# Designing a minibinder for ribosomal-protein-alanine N-acetyltransferase

The target is ribosomal-protein-alanine N-acetyltransferase from Pseudomonadota.

Target sequence: MRWPDDHVWFSKTRFDVESMLETERLILRQARRADIPELFEFLGDPVAMQHTHSDRTLRECQRRVMVHEWRRRRDGCAPWVVIRREDRRIIGWGGLYEDPFDPGWDFEVGYYFRPEVWGKGYASELVNAALSCADDQLKLPEVWAMAHPDNGGSRRVLEKAGFEFMRHLHDRNRLLFRRLRPFAVS

Starting binder: GEREIQRVFRRDLRREAERRRFEEVIIEELMIFAFDGLLVLVAVVVLERRDRRGRIRRFFFFVIVFRLEDGSGDYDFHLQELPDDNERRR

Predicted complex (target, then binder):
Amino acid sequence: MRWPDDHVWFSKTRFDVESMLETERLILRQARRADIPELFEFLGDPVAMQHTHSDRTLRECQRRVMVHEWRRRRDGCAPWVVIRREDRRIIGWGGLYEDPFDPGWDFEVGYYFRPEVWGKGYASELVNAALSCADDQLKLPEVWAMAHPDNGGSRRVLEKAGFEFMRHLHDRNRLLFRRLRPFAVS
Amino acid sequence: GEREIQRVFRRDLRREAERRRFEEVIIEELMIFAFDGLLVLVAVVVLERRDRRGRIRRFFFFVIVFRLEDGSGDYDFHLQELPDDNERRR
């Protein structure tokens, strides 16, 4: 057994570039360790996560969040902690990312919200912020999204944001959507 | 701190690779960073072994190690296999 000696080392005191945006009703920011218990309240809830995977333990949630934060450094984006400005409560987790756990799908938009805030337009607000970053900061030619066929709310959010339905991914039972970057007029 | 998490990573990765009878370990990516009081190491590794026909089989994993920066005992080592998904999604 051989061990390569090529290690990447970063000072923890220099790891402080925090991505933070504000929208009309939301603060969108990088995750912190202290957020994990509050995130786990819905990321670990089978009802909130009924169309996808739910985390079984606090450690599983922490690991998933930490891996996405690790990828932020390479990609320039990862899911945000979604905070409602009015009461400073964490209500969601999501945004623009390339999935480190299921690679090969390019950049996509995804999100999870506490059930009590569904249907209030927060997902649309988040998606629009993510697409602005995709267009203006990362200059991505296209962005993808997947939605469970039974998740009519997510499908409406994506359609309103300019995503077009592409096909049904039968092997994972997901609808695939794509949104092209708008052209600037020259 | 950082030397200790690297030592733990190498020890536990070696132990797990040997337990699963892998012959070769390749670290393709490794980063150590702070996550609000945790010291975290994430690595992408390729573990190799020969199949019954002598062909080299490659398996891709995330390795995640974290512990409290003060060394107070909270510790995790996790080896997560990445899906074998090389199909292009279009």

All structures here are predictions, and the verdicts on binding are computed from them, not measured.

## Step 1

Problem: What happens when binder Arg3 to Met, in the helix, is paired with Arg88 to Glu, in the tail?

Solution: The predicted loss is large. Arg3 has no stable target contact, Arg88 only grazes target Gly104, and the variant cannot be placed reliably. Such sparse contacts explain little, and neither substitution can be singled out.

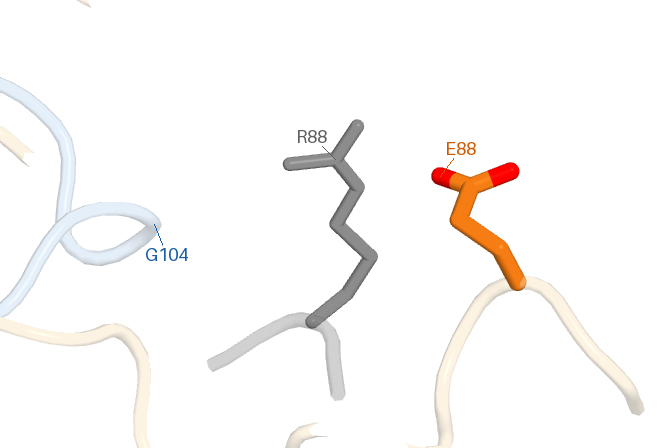
Binder Arg88 to Glu near target Gly104, overlaid on the earlier pose, with the old side chain gray, the new one orange and the target blue. Dashes in these pictures mark polar contacts in a single prediction; some don't hold up in repeat predictions, and the text doesn't count them.

## Step 2

Problem: How does the binder fare with Arg3 to Gly and, in a loop, Leu68 to Lys?

Solution: It ranks far lower than the start. Leu68 originally brushes target Arg33, and the variant has no dependable pose. Lysine might repel that arginine, or glycine might loosen the helix.

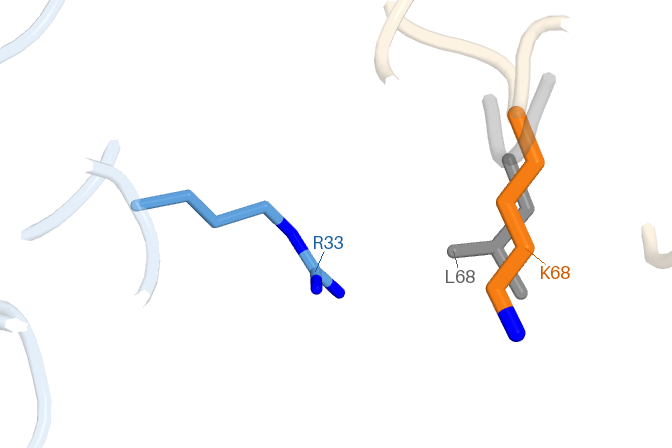
Binder Leu68 to Lys beside target Arg33.

## Step 3

Problem: What does Leu30 to Lys do in the binder's first strand?

Solution: It brings a large predicted gain and is carried forward. Leucine skims target His7 and Val8, whereas lysine lies against Trp9, plausibly because an aromatic ring suits its long, positively charged side chain. The pose shifts, and binder Glu23 and Val25 form backbone hydrogen bonds with target Arg2. These may outweigh losses elsewhere, including binder Asp36's hydrogen bond to target Ala34.

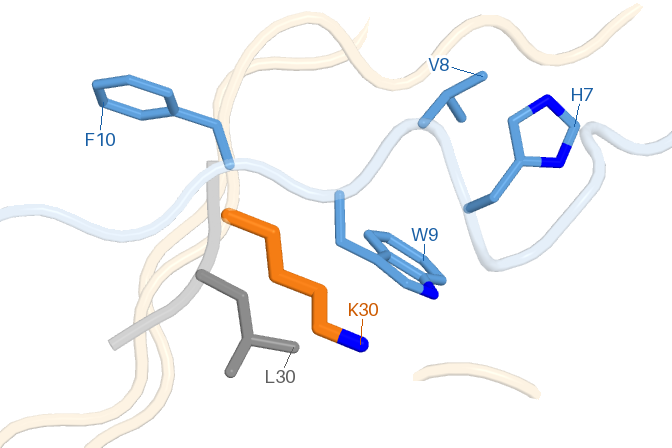
Binder Leu30 to Lys with target His7, Val8, Trp9 and Phe10.

## Step 4

Problem: What follows from Phe62 to Leu and Asp76 to Ala, in the binder's third and fourth strands?

Solution: Predicted binding is essentially unchanged, and neither is kept. Leucine retains contact with target Trp70 and trades Val67 for Phe101. Alanine gives up salt bridges to target Arg59 and Arg63, so these are apparently dispensable or offset by other changes.

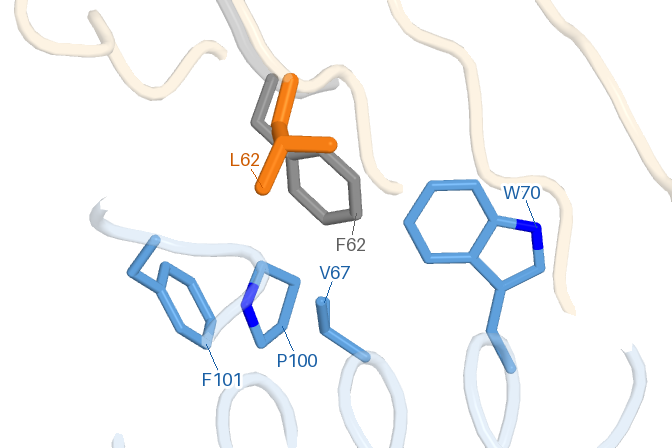
Binder Phe62 to Leu among target Val67, Trp70, Pro100 and Phe101.

## Step 5

Problem: How do binder Ile27 to Glu, in the first strand, and Glu87 to Tyr, in the tail, affect the ranking?

Solution: The variant ranks far lower than the best design so far. Ile27 rests against target Pro4 and Trp9, while glutamate keeps only Pro4. The binder shifts, and its Glu23 loses the backbone bond to target Arg2. Neither residue at binder position 87 makes lasting contact, so charge on a hydrophobic patch is the likelier, though unproven, cause.

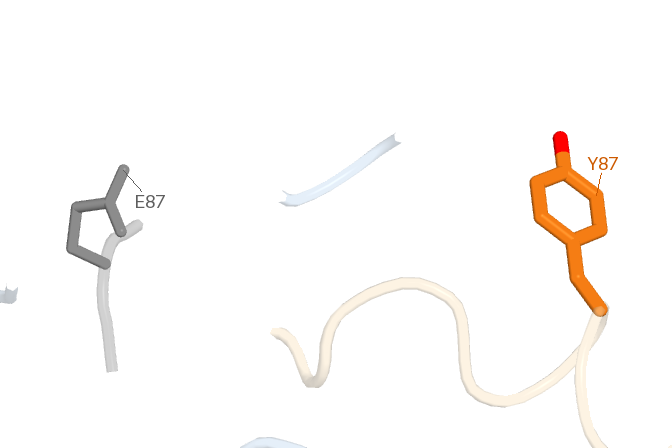
Binder Glu87 to Tyr, with the old binder overlaid on the new pose and no target residue near enough to draw.

## Step 6

Problem: What is the effect of Glu24 to Asp, which shortens a side chain in the binder's first strand?

Solution: It is predicted to weaken binding greatly. Both acids form a salt bridge with target Arg2, so the local contacts offer no explanation. Farther away, binder Phe35, Phe66 and Leu68 lose contact with target Glu69, Gln62 and Arg59, respectively.

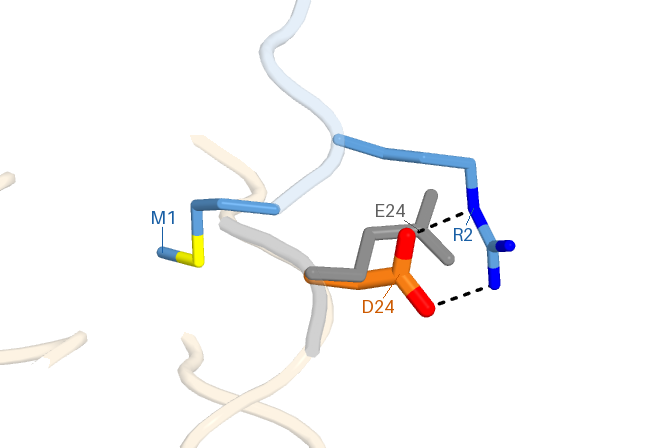
Binder Glu24 to Asp beside target Met1 and Arg2.

## Step 7

Problem: How does the binder respond to Phe66 to Met in its third strand?

Solution: It is predicted to bind much more weakly. Phenylalanine covers Gln62, Arg63 and Met66 on a target helix, and methionine no longer reaches Gln62. Binder Glu69 also loses its salt bridge to target Arg33. A rigid ring may support this region better than a flexible chain.

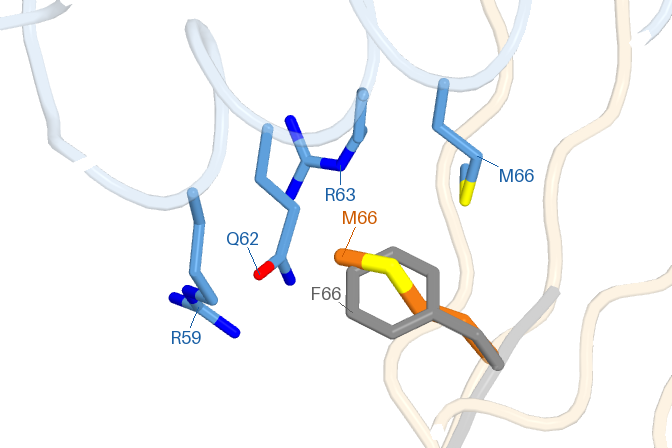
Binder Phe66 to Met facing target Arg59, Gln62, Arg63 and Met66.

## Step 8

Problem: What if Glu24 to Asp comes with Phe33 to Ala, also in the binder's first strand?

Solution: Predicted binding is sharply reduced. Phe33 lies against target Trp70 and Arg73, which alanine scarcely reaches. The pose moves, and binder Asp24 lacks the salt bridge to target Arg2. Removing the ring may hurt, but Glu24 to Asp already gives a large predicted loss alone.

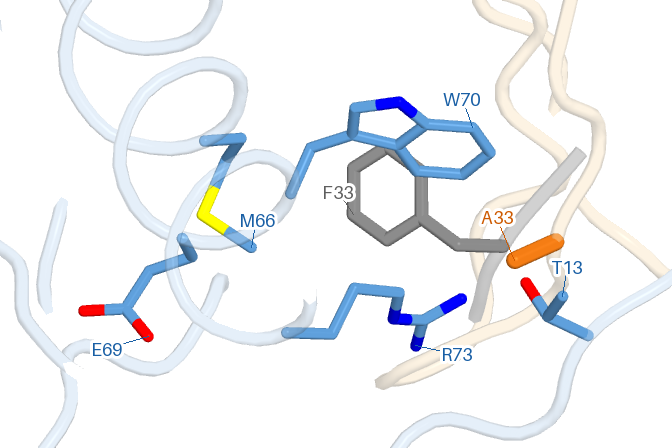
Binder Phe33 to Ala near target Glu69, Trp70 and Arg73.

## Step 9

Problem: What comes of Asp36 to His, in the loop after the binder's first strand?

Solution: The result is a large predicted loss. Asp36 touches target Arg32 and hydrogen-bonds to the backbone of Arg33; with histidine, the binder's placement becomes uncertain. A compact carboxylate probably fits this backbone site in a way the bulkier ring cannot.

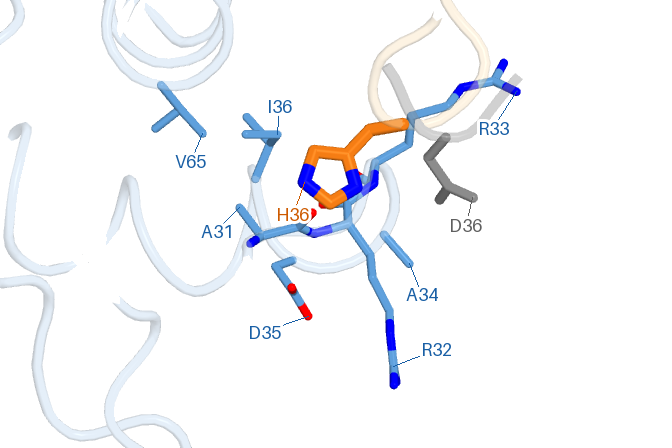
Binder Asp36 to His, overlaid on the earlier pose, near target Arg32, Arg33 and Ala34.

## Step 10

Problem: Where does Arg10 to Met, in the binder's helix, leave the design?

Solution: It ranks far lower. Methionine settles against target Trp3, which arginine only grazes, but binder Phe66 loses contact with target Gln62 and Arg63. Closer local packing may come at the expense of the fit elsewhere.

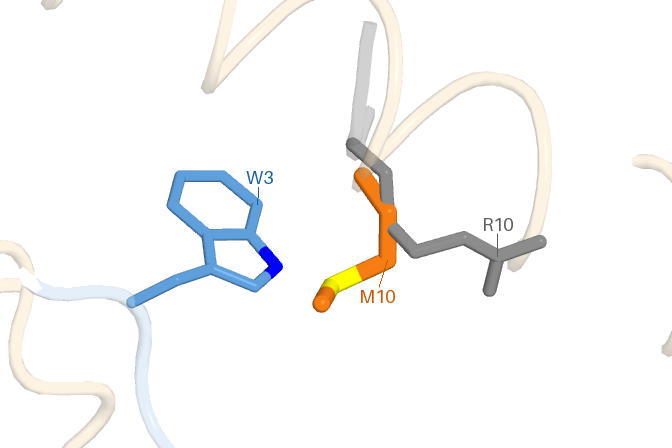
Binder Arg10 to Met beside target Trp3.

## Step 11

Problem: What do binder Met31 to His, in the first strand, and Asp85 to Pro, in the tail, do together?

Solution: They are predicted to strengthen binding, and both join Lys30 in the best design so far. Histidine touches target Lys12 and Trp70 just as methionine does, and binder position 85 has no persistent contact before or after. The contacts leave the result unexplained, although histidine could suit a partly polar site and proline could stiffen the tail.

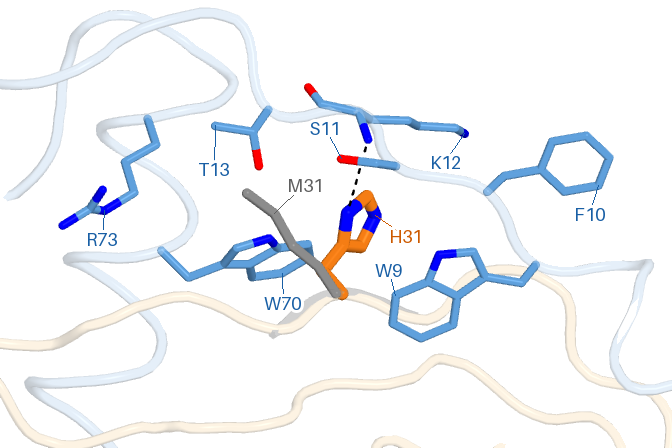
Binder Met31 to His near target Ser11, Lys12 and Trp70.

## Step 12

Problem: How does Gln80 to Met, in the binder's fourth strand, compare with the best design so far?

Solution: It ranks about the same and is not kept. Methionine makes fuller contact with target Phe101 than glutamine does. Although a nonpolar chain suits that ring, the extra packing seems to add little.

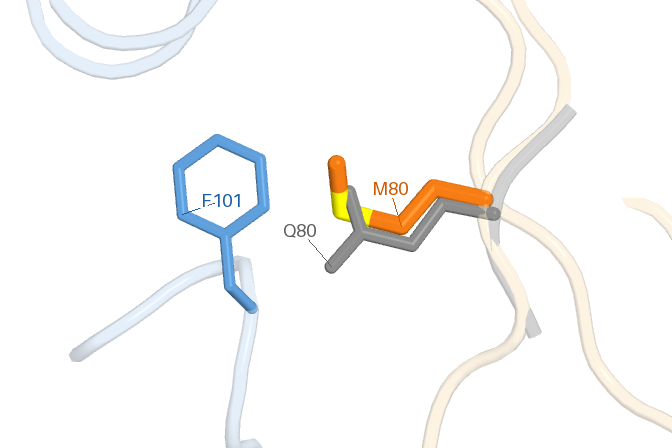
Binder Gln80 to Met beside target Phe101.

## Step 13

Problem: What happens with binder Phe62 to Ile, in the third strand, and Leu82 to Val, in the tail?

Solution: Predicted binding is improved, and both are carried forward. Isoleucine keeps target Val67 while letting go of Trp70 and Phe101. Valine retains leucine's contact with target Phe101 and adds Pro103. Compact, branched side chains may fit these nonpolar surfaces better, but their contributions cannot be separated.

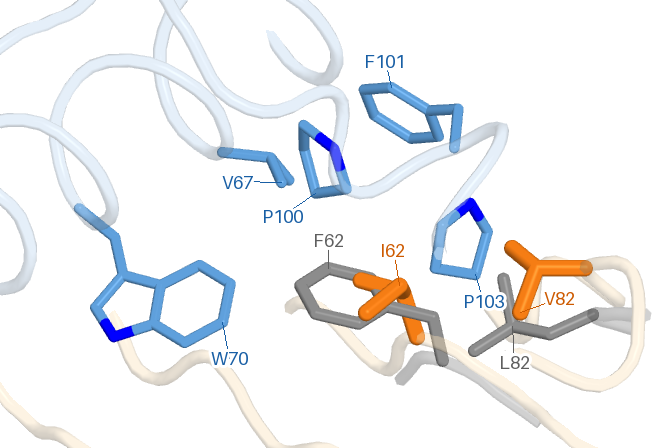
Binder Phe62 to Ile and Leu82 to Val with target Val67, Trp70, Pro100, Phe101 and Pro103.

## Step 14

Problem: What does binder Glu24 to Asp do in the first strand of this updated design?

Solution: Predicted binding is about unchanged, and Glu24 stays. Either acid rests against target Arg2. The distant contacts lost in step 6 are not lost here, which suggests that the cost of this substitution depends on the rest of the binder.

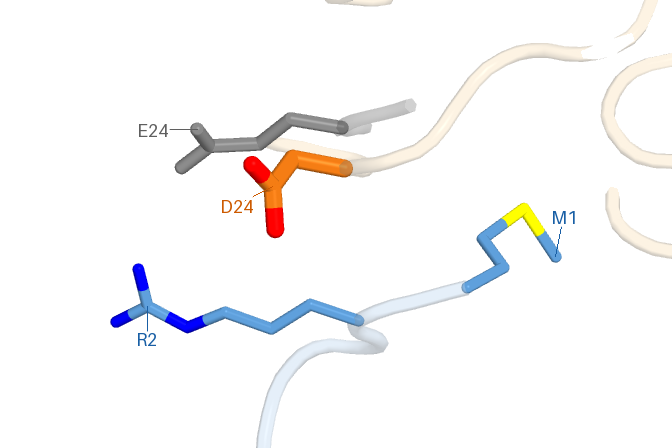
Binder Glu24 to Asp with target Met1 and Arg2.

## Step 15

Problem: How does the binder fare with Gln6 to Trp in its helix and His31 to Leu in its first strand?

Solution: It is predicted to bind more weakly. Tryptophan gives up glutamine's contact with target Phe10 and only brushes His7 and Val8. In the best design so far, binder His31 touches target Ser11 and hydrogen-bonds to Trp70. Leucine meets target Trp70 and Arg73 but cannot make that bond. Either substitution could be responsible.

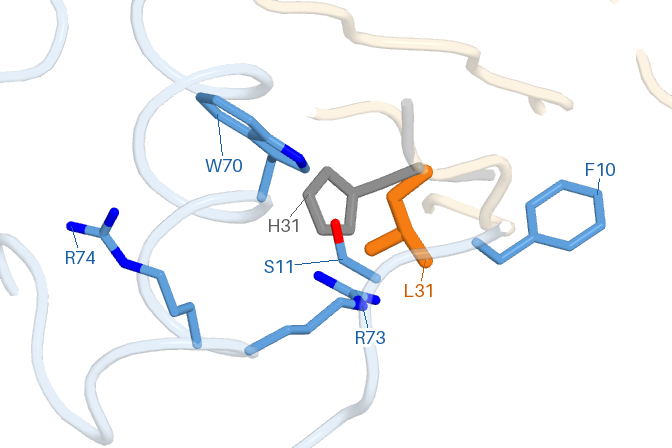
Binder His31 to Leu near target Ser11, Trp70 and Arg73.

## Step 16

Problem: What results from Phe33 to Met and Phe66 to Tyr, in the binder's first and third strands?

Solution: There is no clear predicted gain or loss, so neither is kept. Methionine preserves contact with target Glu69, Trp70 and Arg73 and adds Met66. Tyrosine keeps target Met66 but loses Arg59, Gln62 and Arg63. Both may be tolerated, or their effects may cancel.

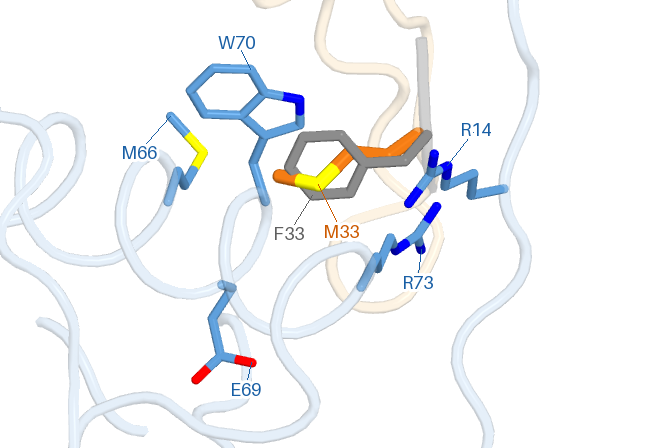
Binder Phe33 to Met near target Met66, Glu69, Trp70 and Arg73.

## The best design and what the target favors

The design from step 13 is the best overall and ranks far higher than the start. It carries Leu30 to Lys, Met31 to His, Phe62 to Ile, Leu82 to Val and Asp85 to Pro.

Final binder: GEREIQRVFRRDLRREAERRRFEEVIIEEKHIFAFDGLLVLVAVVVLERRDRRGRIRRFFFIVIVFRLEDGSGDYDFHLQEVPDPNERRR

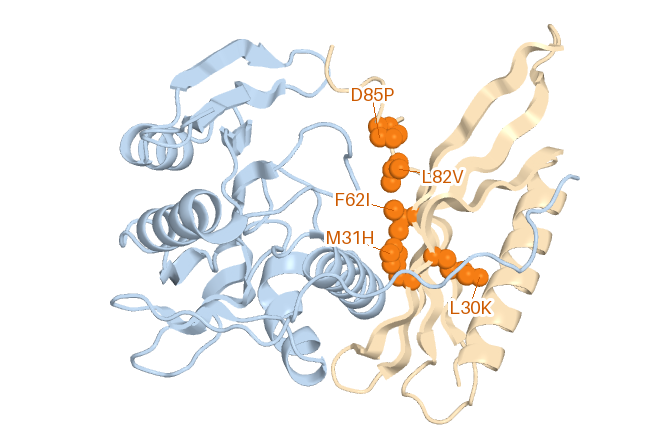
The final complex, with the target pale blue, the binder pale orange and side chains that differ from the start as orange spheres.

The predictions favor a binder whose strands cover the target helix around Arg63, Met66 and Trp70 while also holding the target's N-terminal segment. There, binder Glu23 and Val25 pair with the backbone of target Arg2, and hydrophobic binder Ile27 meets target Pro4. Lysine at binder position 30 gives the only predicted gain traced to a single substitution, although its contact with target Trp9 does not persist in the final model.

Against the target helix, the favored binder has a hydrogen-bonding histidine at 31, a sizeable hydrophobic side chain at 33 and an aromatic ring at 66, with nonpolar Phe35 and Ile64 alongside. Its Asp36 holds the backbone of target Arg33. Branched Ile62 and Val82 are favored as a pair in the binder, as are His31 and Pro85.

The predictions argue against histidine at binder position 36 and methionine at 10 or 66. Paired substitutions also cast doubt on glutamate at 27, leucine at 31 and replacing Arg3. Glutamate is the safer choice at 24, where aspartate brings a large predicted loss in one design and little change in another.